A leucine near the end of a helix sat at the center of this site on the PH domain of rat FYVE, RhoGEF and PH domain-containing protein 4. The starting antibody Fv gathered its CDR-H2 around that side chain, while CDR-H3 reached the target's C-terminus and the light chain met a neighboring loop.

Target sequence: NSEVCSFLQYMEKSKPWQKIWCVIPKQDPLVLYMYGAPQDVRAQATIPLLGYIVDDMPKSADLPHSFKLTQSKSVHSFAADSEELKQKWLKIILLAVT

Starting Fv: VH: QVQLQESGPGLVKPSETLSLTCTVSGFPISKHNWHWVRQAPGKGLEWLGVIMKFGLVEYNTPFTSRLTISVDTSKNQFSLKLSSVTAADTAVYYCARLASRYFGHWGQGTLVTVSS VL: EIVLTQSPDFQSVTPKEKVTITCRASQSVNKFLHWYQQKPDQSPKLLIKHATTLESGIPSRFSGSGSGTDFTLTINSLEAEDAATYYCQQTYELPFTFGQGTKLEIK

Backbone model:
């Protein structure tokens, strides 16, 4: 059970965009989990959201419906398939970063 | 230290708009989620809604057509407008800050009476 | 939406006795349940966060237990200043909801 889950385009720093299954679970709603596919048991990466700065209109994004999470040296860029999905992700993330 | 203070008229006529402001001191308003909660006299607490960064809001279902929550970052304030009020909207209104999924900071509350 | 049902609605208690207040959720809220104390003409005050964690500055006679759907607030040795109304609240999902409250009075 999840607060939000979907495929998102994901770019770590300056690497190429890649399609990642992203989940913020209801049981652990302060962490964003990233999987290669929805059926995968182990996450490839996690982002503990507390303390991240959210940018909803990043200048560096070359895809529509993008947003960016930054903390110190970590930069995570995302793009959703629609503006509606982007807004759903932003609302859940904003509850977790503080 | 973080402090929240509600302000606004204590008396509002039926059918008019209830308008309140919460002034936040000791912390930048842009960094947290800010909530309104109310309590009718002798009754329990009722969550009204939240404003988040980028102007994102969520309202409790009964209020979606009447409630507007907004923020003024230059004044470090957020506000509540509730339209078409009735006596049922008479309550003490609280602003509160959400951190780590709990309300650790509350304003002192302000009573708003809806009466002719 | 998630309904929180507190028990009892009201309790008259002798000082130094143990007080137990329960909160039952209509569906699991994990540990995202919090307890607040409210005295007359005052704003709510956080006592217990995330079901079991005592808020800084709150006396150790207060404790919280439970997870999922069944939660308990305990006051191990009641003091006169503990006369108040107590609320549970879930923040597991929007809309956030509160229990109906439990009023404690001193005999």
């Amino acid at each position: 059970n999840s607060e939000v889950c979907s495929f998102l385009q994901y770019m770590e720093k300056s690497k190429p965009w890649q399609k990642i299954w992203c989940v913020i679970p209801k049981q652990d709603p302060l962490v964003l989990y990233m999987y290669g596919a929805p059926q995968d048991v182990r996450a490839q990466a996690t982002i503990p959201l507390l303390g991240y700065i959210v940018d909803d209109m990043p200048k560096s994004a070359d895809l529509p419906h993008s947003f960016k999470l930054t903390q110190s040296k970590s930069v995570h860029s995302f793009a959703a398939d629609s503006e509606e999905l982007k807004q759903k992700w932003l609302k859940i993330i904003l509850l977790a970063v503080t | 230290q973080v402090q929240l203070q509600e302000s606004g008229p204590g008396l509002v006529k039926p059918s008019e708009t209830l308008s309140l402001t919460c002034t936040v001191s000791g912390f930048p308003i842009s960094k947290h989620n800010w909530h309104w909660v109310r309590q009718a006299p002798g009754k329990g607490l009722e969550w009204l809604g939240v404003i988040m960064k980028f102007g994102l809001v969520e309202y409790n279902t009964p209020f979606t057509s009447r409630l507007t929550i907004s923020v003024d970052t230059s004044k470090n304030q957020f506000s509540l407008k509730l339209s078409s009020v009735t006596a049922a909207d008479t309550a003490v209104y609280y602003c509160a800050r959400l951190a780590s999924r709990y309300f650790g900071h509350w304003g002192q509350g302000t009573l708003v009476t809806v009466s002719s | 939406e998630i309904v929180l049902t507190q028990s009892p609605d009201f309790q008259s208690v002798t000082p130094k006795e143990k007080v137990t207040i329960t909160c039952r959720a209509s569906q699991s809220v994990n540990k995202f349940l919090h307890w607040y104390q409210q005295k007359p003409d005052q704003s709510p005050k956080l006592l217990i966060k995330h079901a079991t964690t005592l808020e800084s500055g709150i006396p150790s006679r207060f404790s919280g237990s439970g997870s999922g759907t069944d939660f308990t607030l305990t006051i191990n040795s009641l003091e006169a200043e503990d006369a108040a109304t107590y609320y549970c609240q879930q923040t597991y999902e929007l809309p956030f909801t509160f229990g109906q409250g439990t009023k404690l009075e001193i005999k």

All structures and binding effects described here came from computation, and none was measured in an experiment. Antibody residues carry H: or L: for the heavy or light chain, and target residues, such as that central Leu94, have no prefix. Numbering is sequential along each chain.

The first candidate combined L:Phe32Tyr with L:Tyr92Phe, and predicted binding was essentially unchanged. The rings still lay against Pro29 and Lys26, respectively, suggesting that their hydroxyls mattered little in this pose. The starting Fv remained the working design.

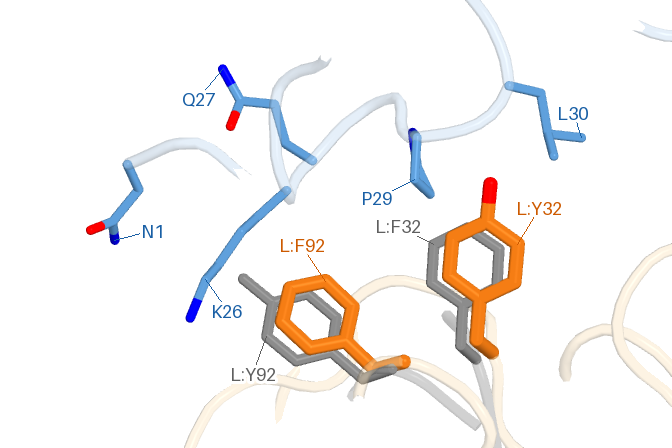
L:Phe32Tyr and L:Tyr92Phe near Lys26 and Pro29, with old side chains gray, new ones orange and target residues blue. Throughout, dashed lines are the polar contacts of just the one model drawn; the description keeps to bonds found in a majority of the models.

Pairing H:Leu56Ala with L:Tyr92Phe gave a large predicted loss. H:Leu56 had covered Leu90 and Lys91 on the helix, and the variant could not be placed reliably. Since L:Tyr92Phe had just been tolerated, the shortened heavy-chain side chain was the likelier cause.

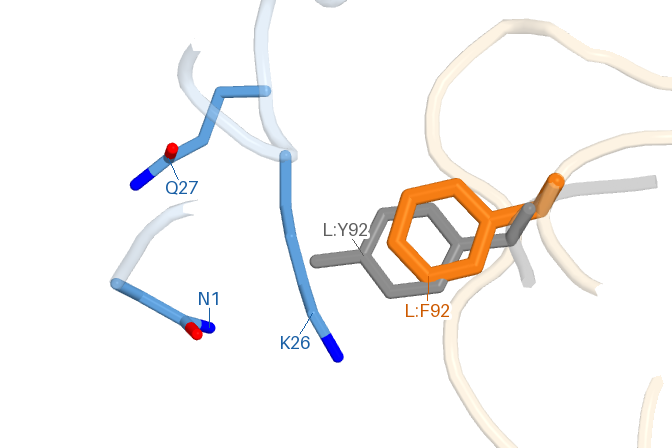
L:Tyr92Phe beside Lys26 and Gln27.

H:Leu56Asp with H:Leu98Gln was far inferior by the score, and again no dependable complex emerged. Aspartate put a charge where leucine had met Leu90 and Lys91, plausibly spoiling nonpolar packing. H:Leu98 had only grazed Leu95 and Thr98, though its replacement may also have contributed.

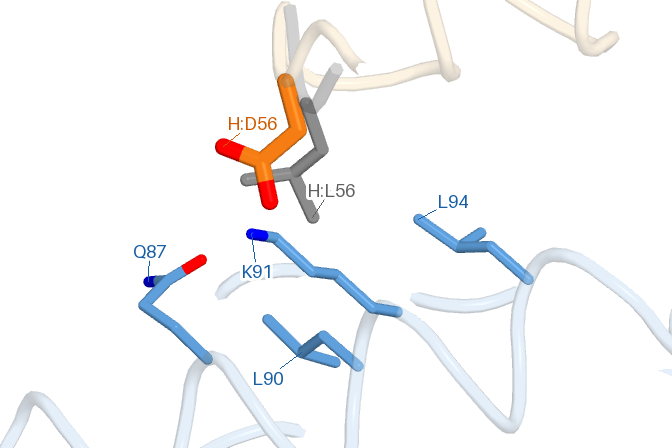
H:Leu56Asp with Gln87, Leu90, Lys91 and Leu94.

The candidate carrying H:Lys53Tyr and L:Leu94Phe underperformed in silico. Tyrosine stayed against the target's Leu94 but dropped the lysine's hydrogen bond to the Val54 backbone. The phenylalanine reached Leu95, and H:Arg101 moved there from Pro29. Extra contact with the helix thus brought no net benefit, and neither substitution could be singled out.

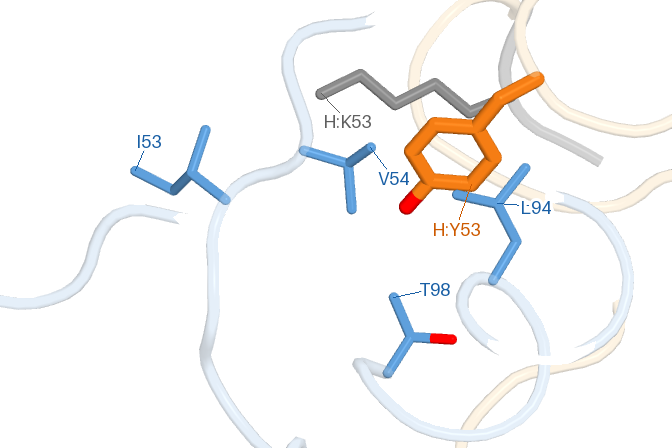
H:Lys53Tyr near Val54 and Leu94.

With H:Phe54Trp and L:Tyr92Arg, predicted binding was sharply reduced. H:Phe54 had nestled between Leu94 and the stretch from Val54 to Asp56, while L:Tyr92 had rested on Lys26. The variant had no trustworthy pose, but an oversized indole or an arginine facing lysine could each have been responsible.

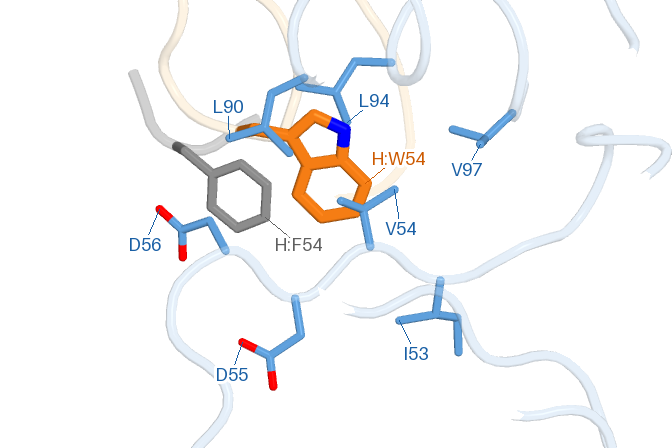
H:Phe54Trp overlaid on the earlier pose, among Val54, Asp55, Asp56 and Leu94.

H:Ser100Thr plus H:Arg101Ala produced a large predicted loss. The serine had made a backbone-to-backbone hydrogen bond with Thr98, and the arginine had leaned on Pro29. Adding a branch while removing a long side chain may have unsettled CDR-H3, although the new complex was too uncertain to tell.

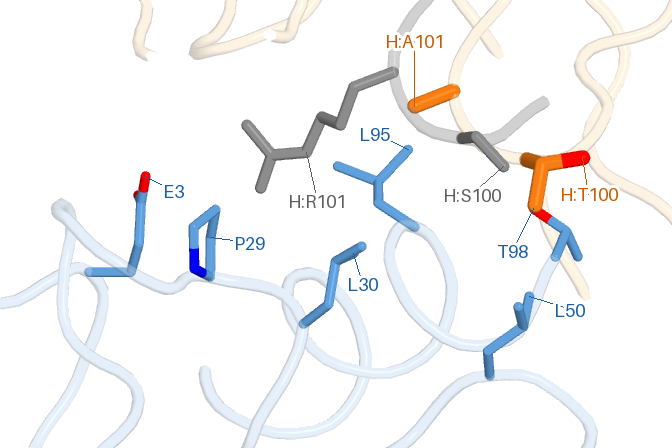
H:Ser100Thr and H:Arg101Ala with Pro29, Leu95 and Thr98.

H:Val57Thr plus L:Asn30Leu produced a large predicted gain. The leucine traded a hydrogen bond to the Gln27 backbone for packing against Gln27 and Pro29, whose ring suits a nonpolar partner. H:Thr57 bonded to Lys91 through its backbone, where valine had made only glancing contact.

Elsewhere, H:Arg101 left Pro29 to hydrogen-bond with the Leu95 backbone, L:Tyr92 bonded to the Lys26 backbone, and L:Phe32 reached the target's Leu30. The pair seemed to seat both chains more snugly, and this became the working design.

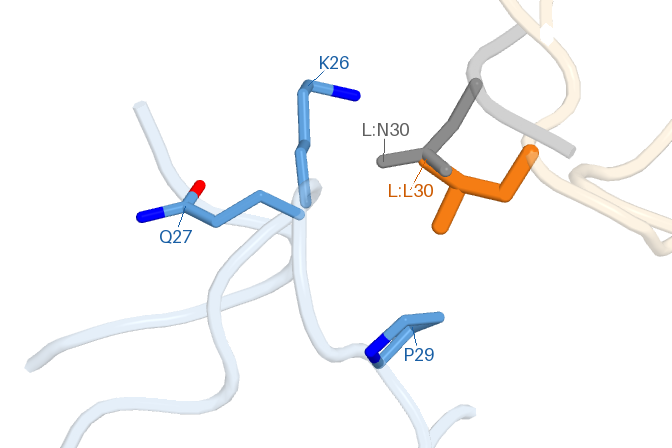
L:Asn30Leu beside Lys26, Gln27 and Pro29.

On that background, H:Asn33Leu and L:Tyr92Asn left predicted binding about level. H:Leu33 exchanged a hydrogen bond to the Leu94 backbone for contact with Leu95, which H:Arg101 also packed against. L:Asn92 let go of Lys26. The effects may have been small or may have cancelled, and neither substitution was kept.

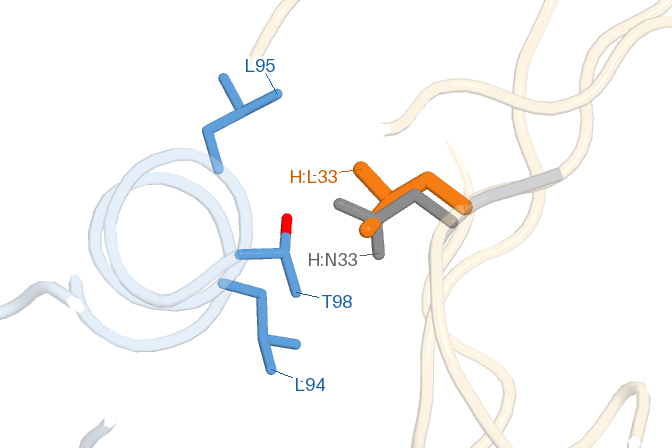
H:Asn33Leu with Leu94, Leu95 and Thr98.

H:Asn33Glu with H:Phe54Pro underperformed badly in silico. Glutamate touched Leu94 and bonded to the Leu95 backbone, but proline kept none of the phenyl ring's contacts. H:Lys53 abandoned Val54 and Leu94 for a salt bridge with Asp56, and H:His32 came away from Thr98. The new polar contacts apparently could not replace the lost packing.

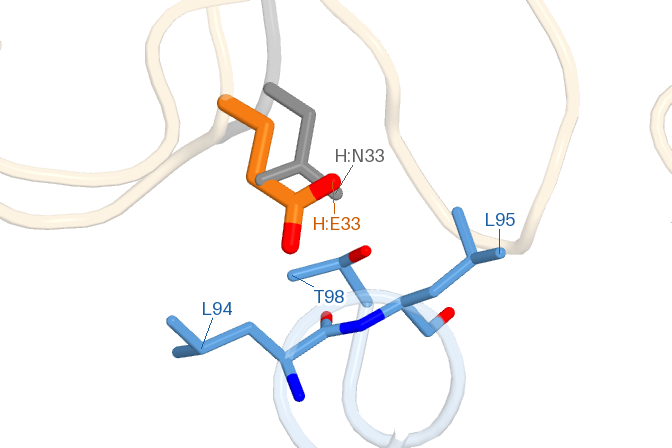
H:Asn33Glu near Leu94, Leu95 and Thr98.

A candidate with H:Phe54Tyr and H:Arg101Tyr was far inferior by the score and yielded no credible binding geometry. An added hydroxyl may have fitted poorly where the phenyl ring sat, or tyrosine may have failed to reproduce the arginine's bond to the Leu95 backbone.

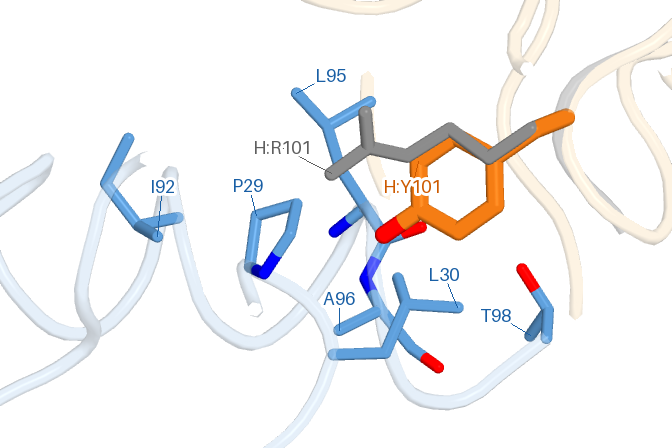
H:Arg101Tyr overlaid on the earlier pose, near Pro29, Leu30 and Leu95.

H:Thr57Val and L:Leu30Trp together greatly reduced predicted binding. The restored valine lost the bond to Lys91, and tryptophan touched Gln27 but missed Pro29. H:Arg101, L:Phe32 and L:Tyr92 also gave up the contacts they had acquired when these same positions first changed. Because both changed again, their contributions remained inseparable.

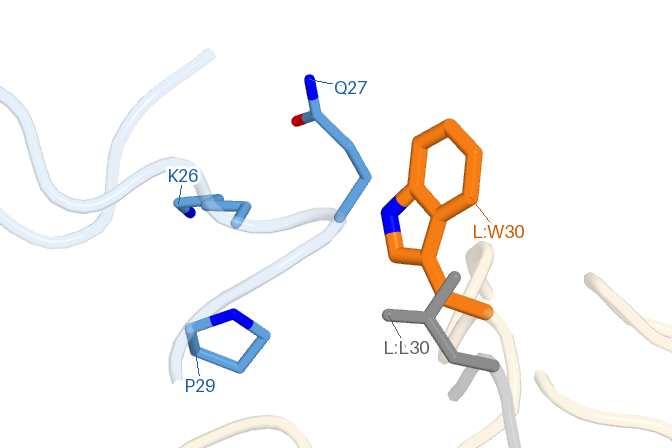
L:Leu30Trp beside Lys26, Gln27 and Pro29.

Combining H:Phe54Ile with H:Thr57Glu led to a large predicted loss. Neither new residue held a lasting contact, so both the aromatic packing and the backbone bond to Lys91 disappeared. H:His32 also lost Thr98, and H:Lys53 its bond to Val54. Isoleucine's failure to engage suggested that H:54 needed shape and reach as well as hydrophobicity.

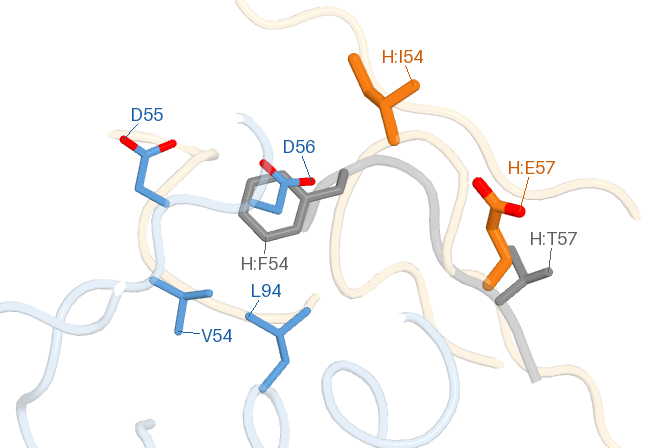
H:Phe54Ile and H:Thr57Glu with Val54, Asp55, Asp56 and Leu94.

H:His32Ser with L:Tyr92Leu was inferior by the score. Serine fell short of Thr98, where histidine had rested, and leucine settled on Pro29 instead of holding Lys26. An earlier candidate had lost Lys26 at no net cost, which pointed tentatively to the missing histidine.

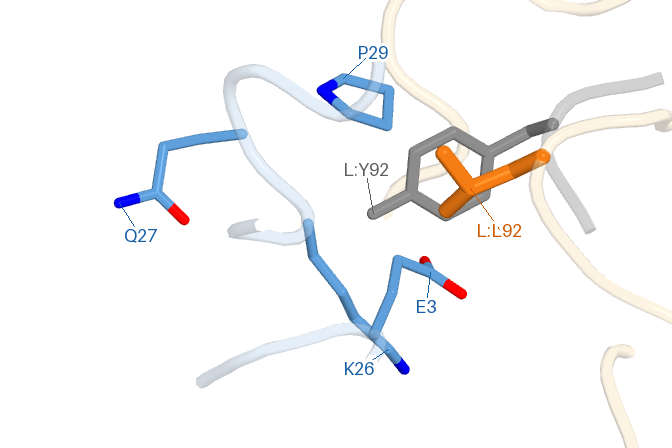
L:Tyr92Leu among Glu3, Lys26, Gln27 and Pro29.

H:Lys53Pro with H:Ala99Thr outperformed the working design in silico and replaced it. The contacts did not explain why: proline kept Leu94 but lost the Val54 hydrogen bond, H:Phe54 lost Asp55, and threonine skimmed Thr98 just as alanine had. Proline might have stiffened CDR-H2 in a useful shape, but it was never tested alone.

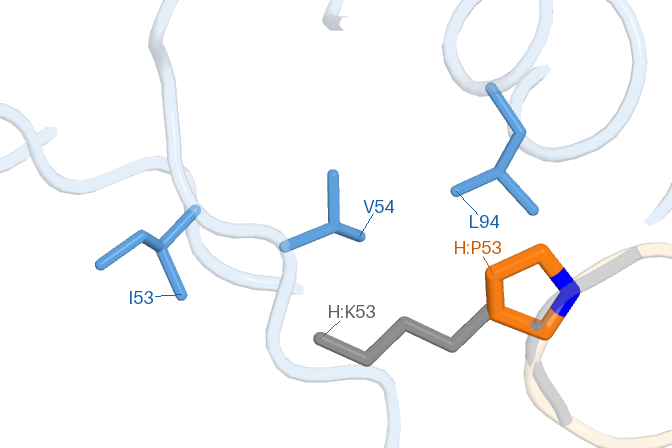
H:Lys53Pro beside Ile53, Val54 and Leu94.

Adding H:Ile29Val and H:Asn33Leu made no appreciable difference to predicted binding, and they were not retained. Neither residue at H:29 engaged the target steadily. H:Leu33 replaced the backbone hydrogen bond with packing on Leu94 and Leu95, while H:Met52 lost Leu95, which looked like an even trade.

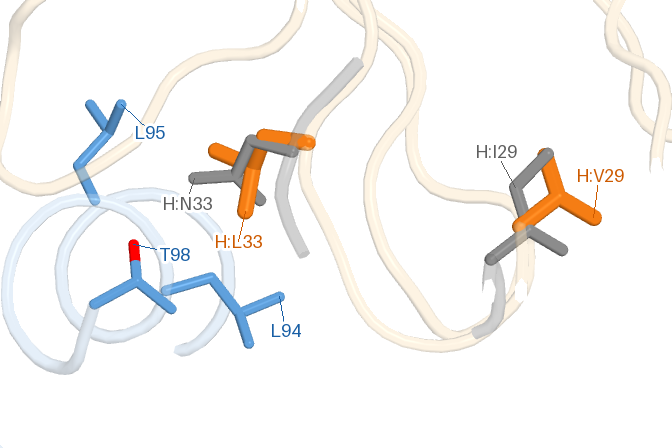
H:Ile29Val and H:Asn33Leu with Leu94, Leu95 and Thr98.

For H:Met52Trp and H:Phe54Lys, the predicted loss was large. Methionine had spanned Lys91, Leu94 and Leu95, whereas tryptophan engaged only Leu94, through packing and a backbone hydrogen bond. Lysine lay against Ile53 and Asp55, away from the ring's former partners. The whole pose shifted, and H:His32, H:Asn33 and H:Pro53 lost their holds on Thr98 and Leu94. Added bulk and charge probably suited this nonpolar patch poorly.

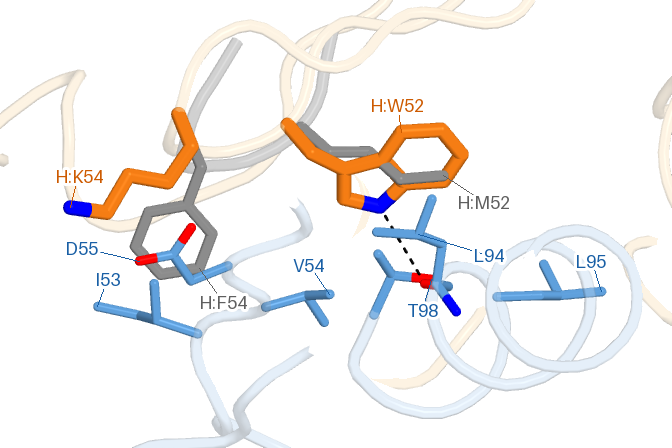
H:Met52Trp and H:Phe54Lys near Ile53, Asp55 and Leu94, with the old binder overlaid on the new pose.

The best design overall carried H:Lys53Pro, H:Val57Thr, H:Ala99Thr and L:Asn30Leu. It was far superior to the starting Fv by the score, and its interface was modelled with confidence.

Final Fv: VH: QVQLQESGPGLVKPSETLSLTCTVSGFPISKHNWHWVRQAPGKGLEWLGVIMPFGLTEYNTPFTSRLTISVDTSKNQFSLKLSSVTAADTAVYYCARLTSRYFGHWGQGTLVTVSS VL: EIVLTQSPDFQSVTPKEKVTITCRASQSVLKFLHWYQQKPDQSPKLLIKHATTLESGIPSRFSGSGSGTDFTLTINSLEAEDAATYYCQQTYELPFTFGQGTKLEIK

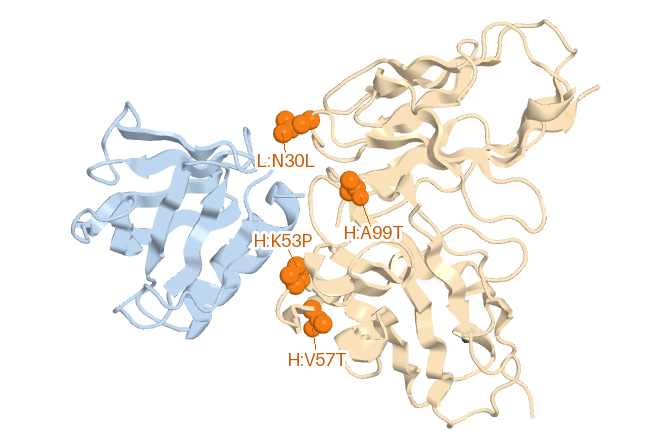
The final complex, with the target pale blue, the binder pale orange and side chains that differ from the start as orange spheres.

The predictions favored a nonpolar CDR-H2 around the target's Leu94, with H:Met52 across the helix, H:Phe54 reaching Val54 and Asp56, and H:Leu56 over Leu90 and Lys91. Around that core they favored H:His32 against Thr98, a salt bridge from H:Glu58 to Lys91, and hydrogen bonds from H:Ser100 and H:Arg101 to the target's backbone. The predicted gains came in pairs: threonine at H:57 with a leucine at L:30 covering Gln27 and Pro29, then proline at H:53 with threonine at H:99.

There was some freedom at H:33, which accepted leucine, and at L:92, which accepted phenylalanine or asparagine in the combinations tried. The predictions argued most consistently against replacing H:Phe54, even with another aromatic. They also disfavored a small or charged residue at H:56, removal of H:Arg101, and tryptophan at H:52 or L:30, though each of these warnings rested on paired substitutions.